The target is a phage protein from Paenibacillus.

Target sequence: MRINKVPITLDRERSIVFDLNAFCALEEKFGSEKKAVEELATGSLKAVRTFLWAGLIHEDELLTEKQVGSMISAQNIQEIAEQLLLAASGSLPEAKTEAKN

Starting minibinder sequence: MDEIESALREVIKILKEAVRRGKMSKEVVERLLEFLEEAVKEMEEEEEEEGGEEAEEESRIKYILMILIALLKLLLKLFEKRERRRRRQ

This is the structural model for those sequences.
């Protein structure tokens, strides 16, 4: 899995990465991958906060969801969603070379 | 299917370009959703036929795609709210 750090400006300059630790944290918070996706799909701001938090802890392991919530506003929620999209898309494996050409 | 891989590669390229250039729009989001939702559906159909050795890798890919879909749906809701406010102004 490639590390794909996505920059984001919140309370300060931070970066988002969805590595194995981030996915493990999401599973703990939501109970399962299925639940995590379901909650995020509802457009829940609580779910967005949890996903953003999971992406930020690689640089700040003591960060709490409450602290992350204080970084989210109507002015930046679109940028947060876009940067989460970019970070998650970076966790996709590249197509295998020579697998079937 | 190679069609799924080709579509995913193109969709991810479009997604990354739109975010980096600040060109996410309702129309782009809707198109991305259509492609990603179809890709997930096709992966689920293939899972019914395949053995288990690729299940873990495909499950991780599907999970990530579903995250992308969920985030795009959030963006769509945000764009719809913005349209509503503009009409009232």

All structures and binding effects here are computed from a model's assessment of the interface, not measured.

## Candidate 1

What does E34->A + A39->V + L74->F do to the starting binder? E34 and A39, in helix 2, have no lasting contact with the target, while L74 in helix 3 grazes target G43, V48 and A81.

The candidate is predicted to bind better and becomes the parent sequence, with all three replacements carried forward. F74 nestles among target G43, L45, V48, I77 and A81, and binder K77 settles against target T42. Since positions 34 and 39 stay out of contact, the likeliest explanation is that the larger ring fills a hydrophobic pocket.

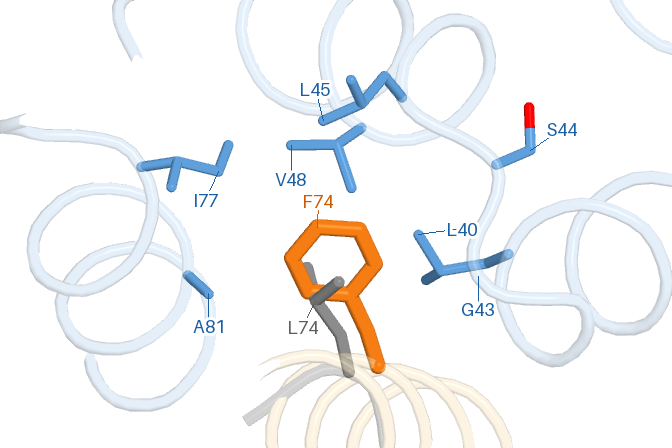
L74->F, with the old side chain in gray, the new in orange, and target residues including G43, L45, V48, I77 and A81 in blue. The close-ups each come from a single predicted structure, whose polar contacts are dashed; the discussion ignores those that don't recur across predictions.

## Candidate 2

How does K16->R + Y63->F compare with the parent sequence? K16 in helix 1 rests against target L86, and Y63 in helix 3 meets target F23, E33 and V37.

Predicted binding is about the same, so neither replacement is kept. R16 adds a hydrogen bond to target S89, and F63 retains the tyrosine's partners, suggesting that the hydroxyl at 63 matters little.

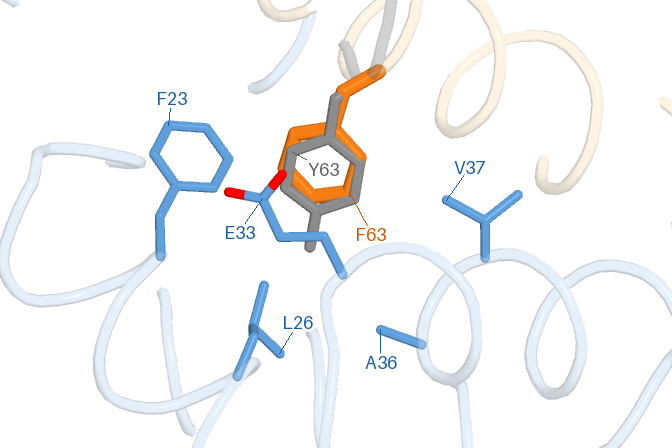
Y63->F beside target F23, E33 and V37.

## Candidate 3

What follows from L15->T + L78->Q + F79->L? L15 in helix 1 touches target L85. In helix 3, L78 lies against target I77 and Q78, and F79 also meets that glutamine.

This candidate underperforms in silico and is set aside. T15 still reaches target L85, but binder Q78 and L79 only brush target I77 and Q78, respectively. Looser nonpolar packing at this end of helix 3 may be the cost.

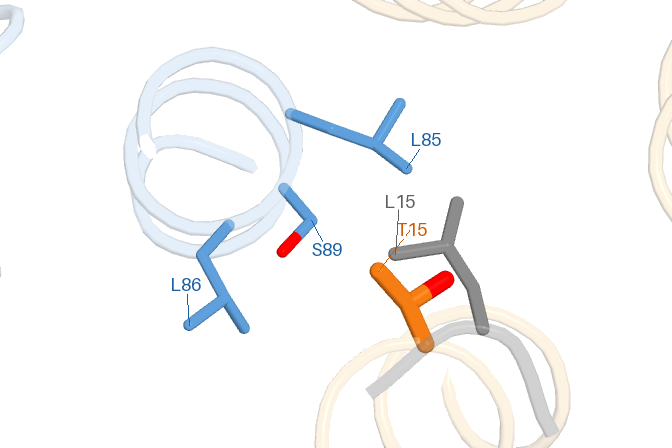
L15->T near target L85, L86 and S89.

## Candidate 4

How does R60->N + L65->K + F74->L, all in helix 3, fare? R60 skims target L20 and F23, L65 leans on target L92, and F74 occupies the pocket around target V48.

It is predicted to bind far worse. L74 keeps target G43 and V48 but loses L45, I77 and A81, while N60 only grazes target E33. K65 still meets target L92, placing a charge beside a hydrophobic side chain, which probably compounds the underfilled pocket.

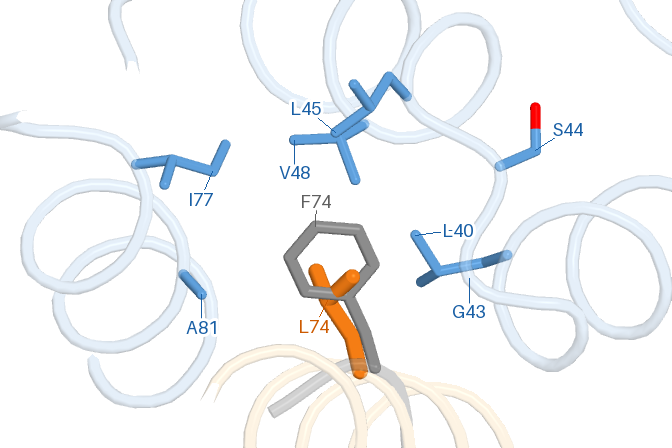
F74->L among target G43, L45, V48, I77 and A81.

## Candidate 5

What is the effect of L15->M + R60->L + I64->L? L15 contacts target L85, R60 lightly touches target L20 and F23, and I64 in helix 3 sits against target F23, S91 and L92.

The predicted effect is roughly neutral, and the parent sequence stays. M15 and L64 keep the same partners, L60 reaches target M1, and binder K73 gains target A41. Positions 15 and 64 appear to tolerate similar hydrophobic side chains.

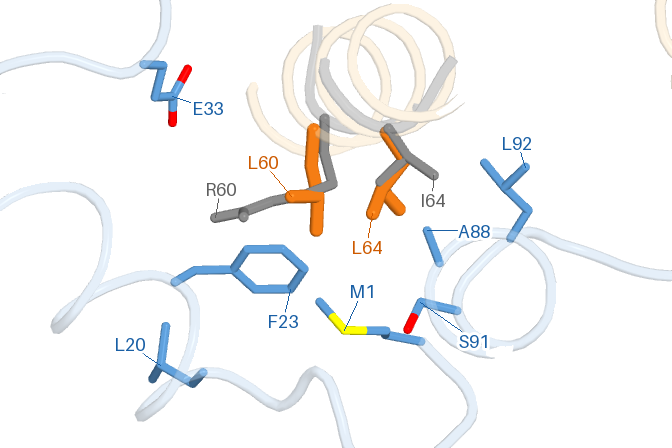
I64->L + R60->L with target M1, L20, F23, S91 and L92.

## Candidate 6

Where does F74->H + F79->L leave the binder? F74 spans target G43, L45, V48, I77 and A81, and F79 rests on target Q78.

Predicted binding is weaker. H74 holds only target G43 and V48, and L79 scarcely reaches target Q78. A smaller, polar ring seems poorly matched to the greasy pocket, although losing the ring at 79 may contribute too.

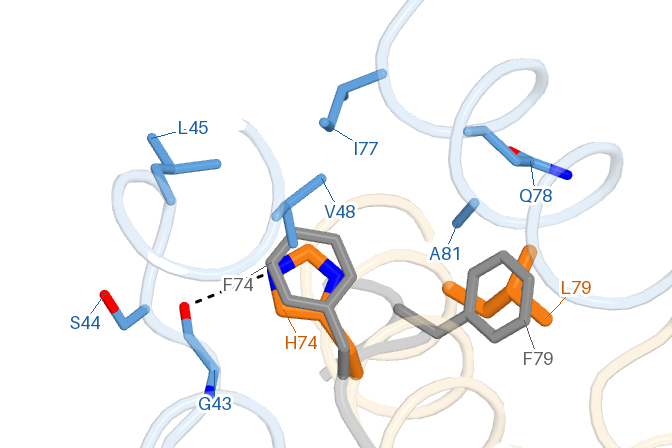
F74->H + F79->L beside target G43, V48, I77 and Q78.

## Candidate 7

What happens with M24->R + A70->G + K77->F? M24, in a loop, lies against target E82. In helix 3, A70 fits against target L40 and A41, and K77 touches target T42 and hydrogen-bonds to the backbone there and at A41.

The predicted effect is strongly negative. R24 has no stable partner, G70 makes only glancing contacts, and F77 meets target G43 without the hydrogen bonds. Each loss could matter, and glycine may also destabilize the helix.

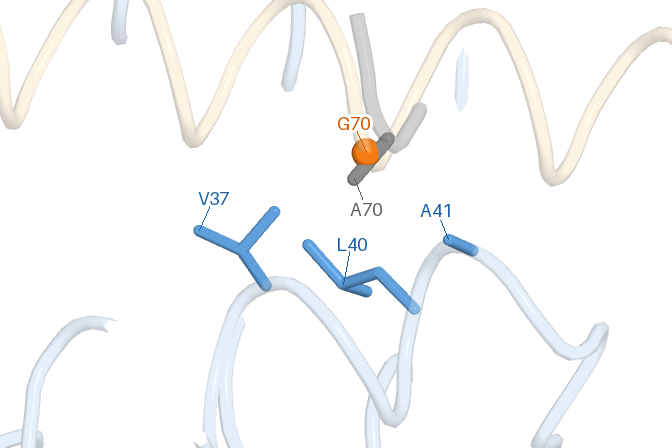
A70->G opposite target V37, L40 and A41.

## Candidate 8

How does the binder respond to V19->I + I64->M + L78->P? V19 in helix 1 touches target E82 and L86, I64 meets target F23, S91 and L92, and L78 covers target I77 and Q78.

By the score, this candidate is far inferior. I19 keeps its partners and M64 adds target A88, but P78 loses contact, and binder F79 and R82 both let go of target Q78. Proline lacks the backbone hydrogen that a helix relies on, so it probably distorts this whole stretch.

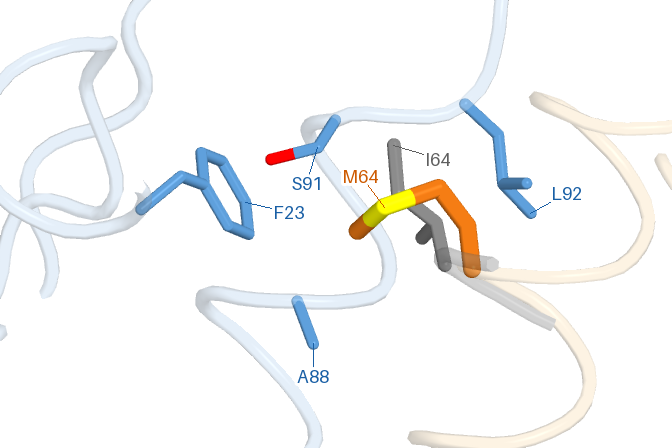
I64->M with target F23, A88, S91 and L92.

## Candidate 9

What comes of V19->S + L65->W + K77->H? V19 contacts target E82 and L86, L65 contacts target L92, and K77 bonds to the target backbone at A41 and T42.

The combination is predicted to bind worse. S19 trades its packing for a hydrogen bond to target Q83, W65 stays on target L92, and H77 retains the bond to target A41 but not T42. Binder I12 and K16 lose target L92 and L86, respectively, so helix 1 may sit less snugly, despite new backbone hydrogen bonds from binder M24.

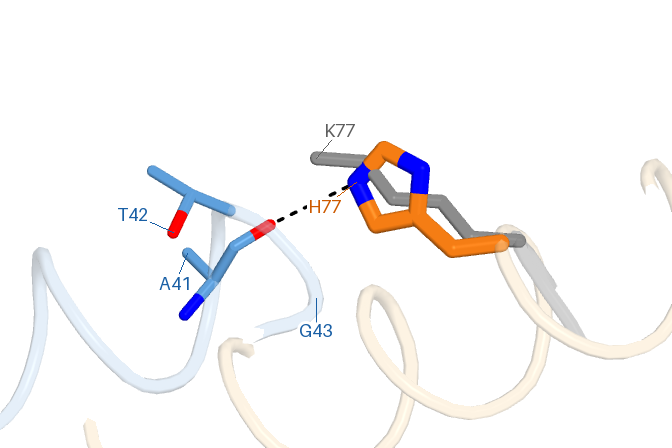
K77->H next to target A41, T42 and G43.

## Candidate 10

How does Y63->A + L78->R + R82->K turn out? Y63 lies across target F23, E33 and V37, L78 meets target I77 and Q78, and R82 in helix 3 hydrogen-bonds to target Q78.

In silico, it underperforms the parent sequence. K82 preserves the hydrogen bond, but A63 and R78 merely skim target E33 and I77, respectively. The loss of packing toward both ends of the helix is the probable cause.

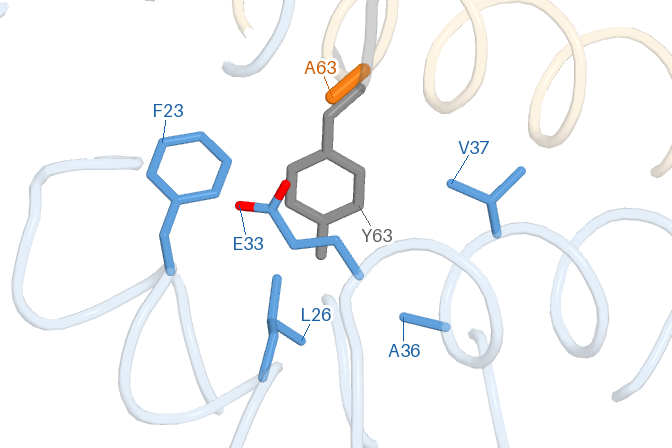
Y63->A facing target F23, E33 and V37.

## Candidate 11

What does L68->E + A70->V + K73->R do in helix 3? L68 sits against target L85, A88 and S89, A70 meets target L40 and A41, and K73 grazes target A41.

The predicted effect is negative. E68 keeps its neighbors and adds hydrogen bonding to target S89, V70 keeps the alanine's partners, and R73 makes no lasting contact. Burying a carboxylate plausibly costs more than the hydrogen bonding repays, and valine may crowd its site.

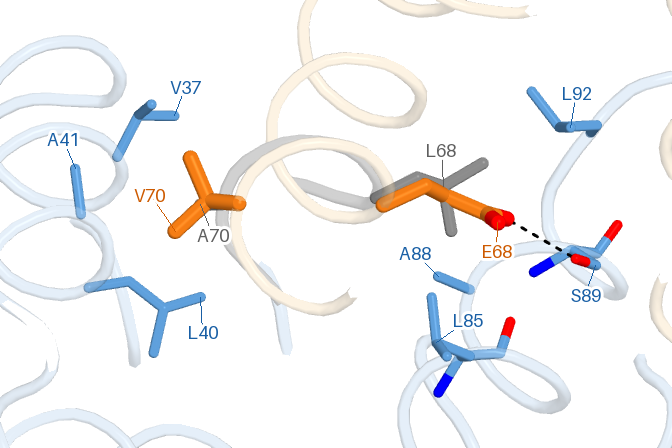
L68->E + A70->V with target L40, A41, L85, A88 and S89.

## Candidate 12

Where does M24->K + L78->F land? M24 rests on target E82, and L78 on target I77 and Q78.

Predicted binding is much weaker. K24 loses contact, F78 keeps only target I77, and binder F79 and I12 come away from target Q78 and S89, respectively. Like arginine before it, lysine at 24 forms no salt bridge with target E82. That lost contact and an awkwardly bulky ring at 78 could both be responsible.

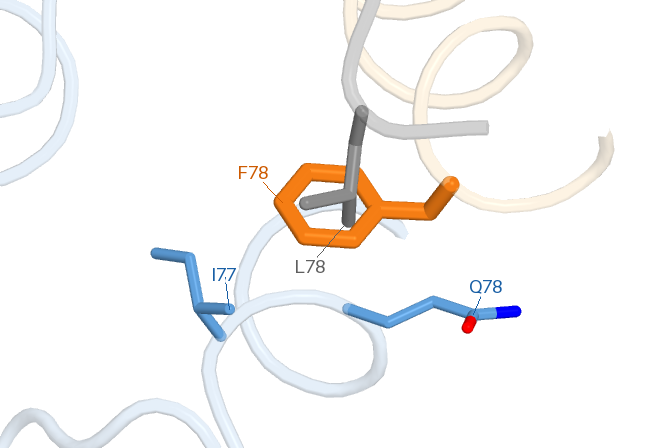
L78->F beside target I77 and Q78.

## Candidate 13

What about M24->L + R82->E? M24 touches target E82, and R82 donates a hydrogen bond to target Q78.

The pair is inferior by the score. L24 maintains the loop contact, whereas the binder's new glutamate finds no partner. The missing hydrogen bond is the more visible explanation, though neither replacement is tested alone.

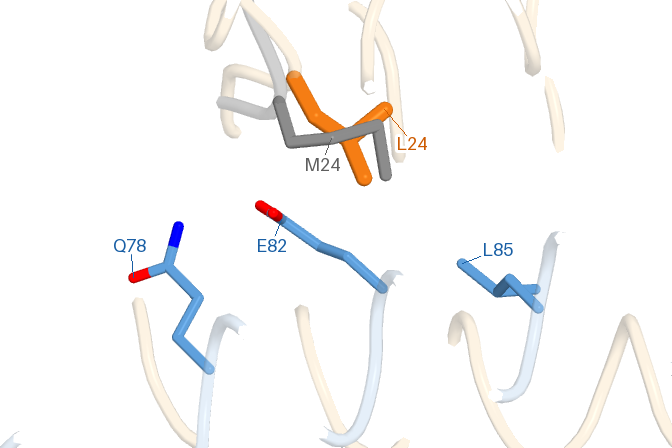
M24->L near target Q78, E82 and L85.

## Candidate 14

How does L71->G + L72->F + F74->S affect the interface? In helix 3, L71 contacts target L40, L84 and L85, L72 contacts target L85, and F74 fills its pocket.

This candidate is predicted to bind worse. F72 stays on target L85, but G71 and S74 make only faint contacts, and binder L75 loses target Q78 and A81. Removing two large side chains likely hollows out the hydrophobic center of the interface.

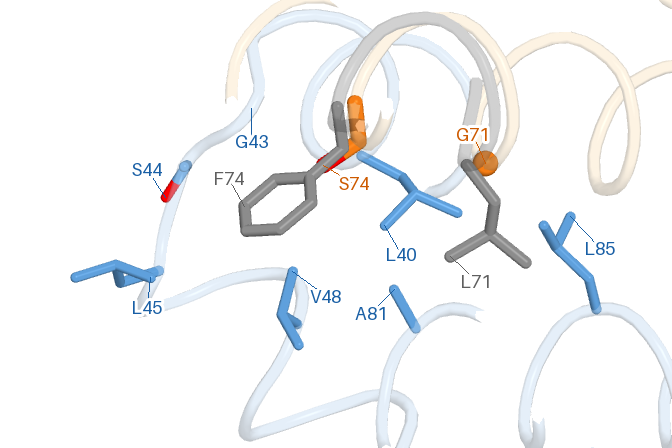
F74->S + L71->G among target L40, G43, V48, A81 and L85.

## Candidate 15

What results from M24->S + F74->Y? M24 lies against target E82, and F74 against target G43, L45, V48, I77 and A81.

The candidate underperforms in silico. S24 hydrogen-bonds to target E82, while Y74 loses target L45 and A81. The pocket may have no good place for a hydroxyl, and serine's bond may not make up for methionine's packing.

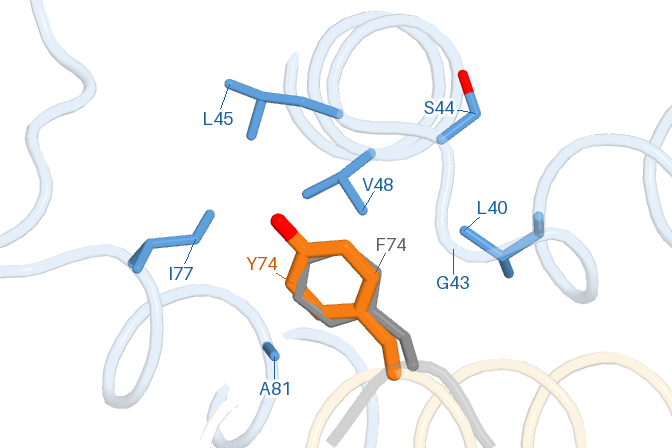
F74->Y with target G43, L45, V48, I77 and A81.

## Candidate 16

How does K16->E + M66->Y compare with the parent sequence? K16 touches target L86, and M66 in helix 3 touches target V37.

It outperforms the parent sequence in silico, and both replacements are kept. E16 forms a salt bridge with target R2, lies against target L86 and S89, and hydrogen-bonds to that serine. Y66 stays on target V37. Arginine at 16 also bonded to the serine in a candidate with no net gain, so the charge pairing is a plausible reason, although the tyrosine may share the credit.

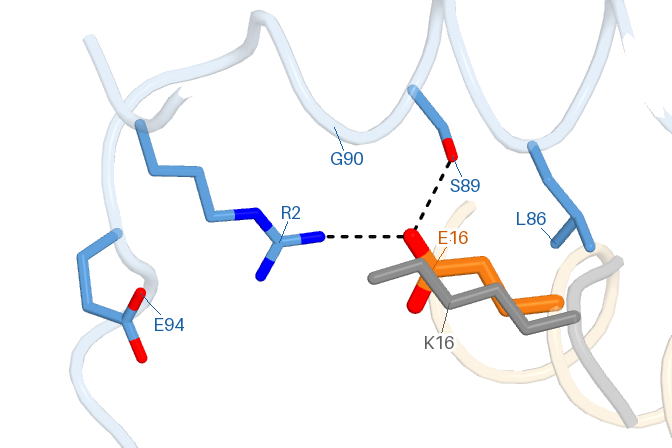
K16->E beside target R2, L86 and S89.

## The resulting design

The best design overall is candidate 16, which differs from the start by K16->E + E34->A + A39->V + M66->Y + L74->F.

Final sequence: MDEIESALREVIKILEEAVRRGKMSKEVVERLLAFLEEVVKEMEEEEEEEGGEEAEEESRIKYILYILIALLKFLLKLFEKRERRRRRQ

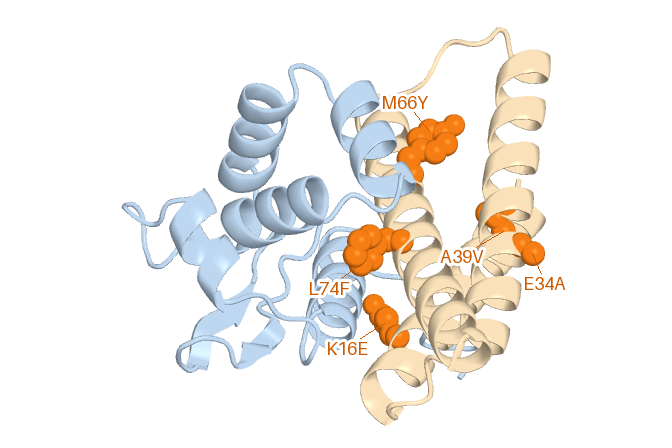
The whole final complex, with the target in pale blue, the binder in pale orange, and side chains that differ from the start as orange spheres.

## What this target wants

The predictions favor a long hydrophobic face on binder helix 3, though every candidate combines replacements, so individual preferences are inferred. The most consistent is phenylalanine at 74, in the pocket formed by target G43, L45, V48, I77 and A81. Candidates with leucine, histidine, serine or tyrosine there are all predicted to bind worse. The favored face also has leucines at 65, 68, 71 and 78, a small alanine at 70, isoleucine or leucine at 64, and aromatic rings at 63, 79 and perhaps 66.

Around that face, the predictions favor well-matched polar side chains: E16 for target R2 and S89, K77 beside target T42, and a hydrogen-bond donor such as R82 for target Q78. Nonpolar I12, L15, V19 and M24 on the binder cover the target's stretch from E82 to L92.

They disfavor proline or glycine in the contacting part of helix 3, charges at binder positions 24, 65 and 68, and polar or bulkier substitutes for L78. Where a candidate trades a nonpolar side chain for a new hydrogen bond, as at 19, 24 and 68, predicted binding is weaker.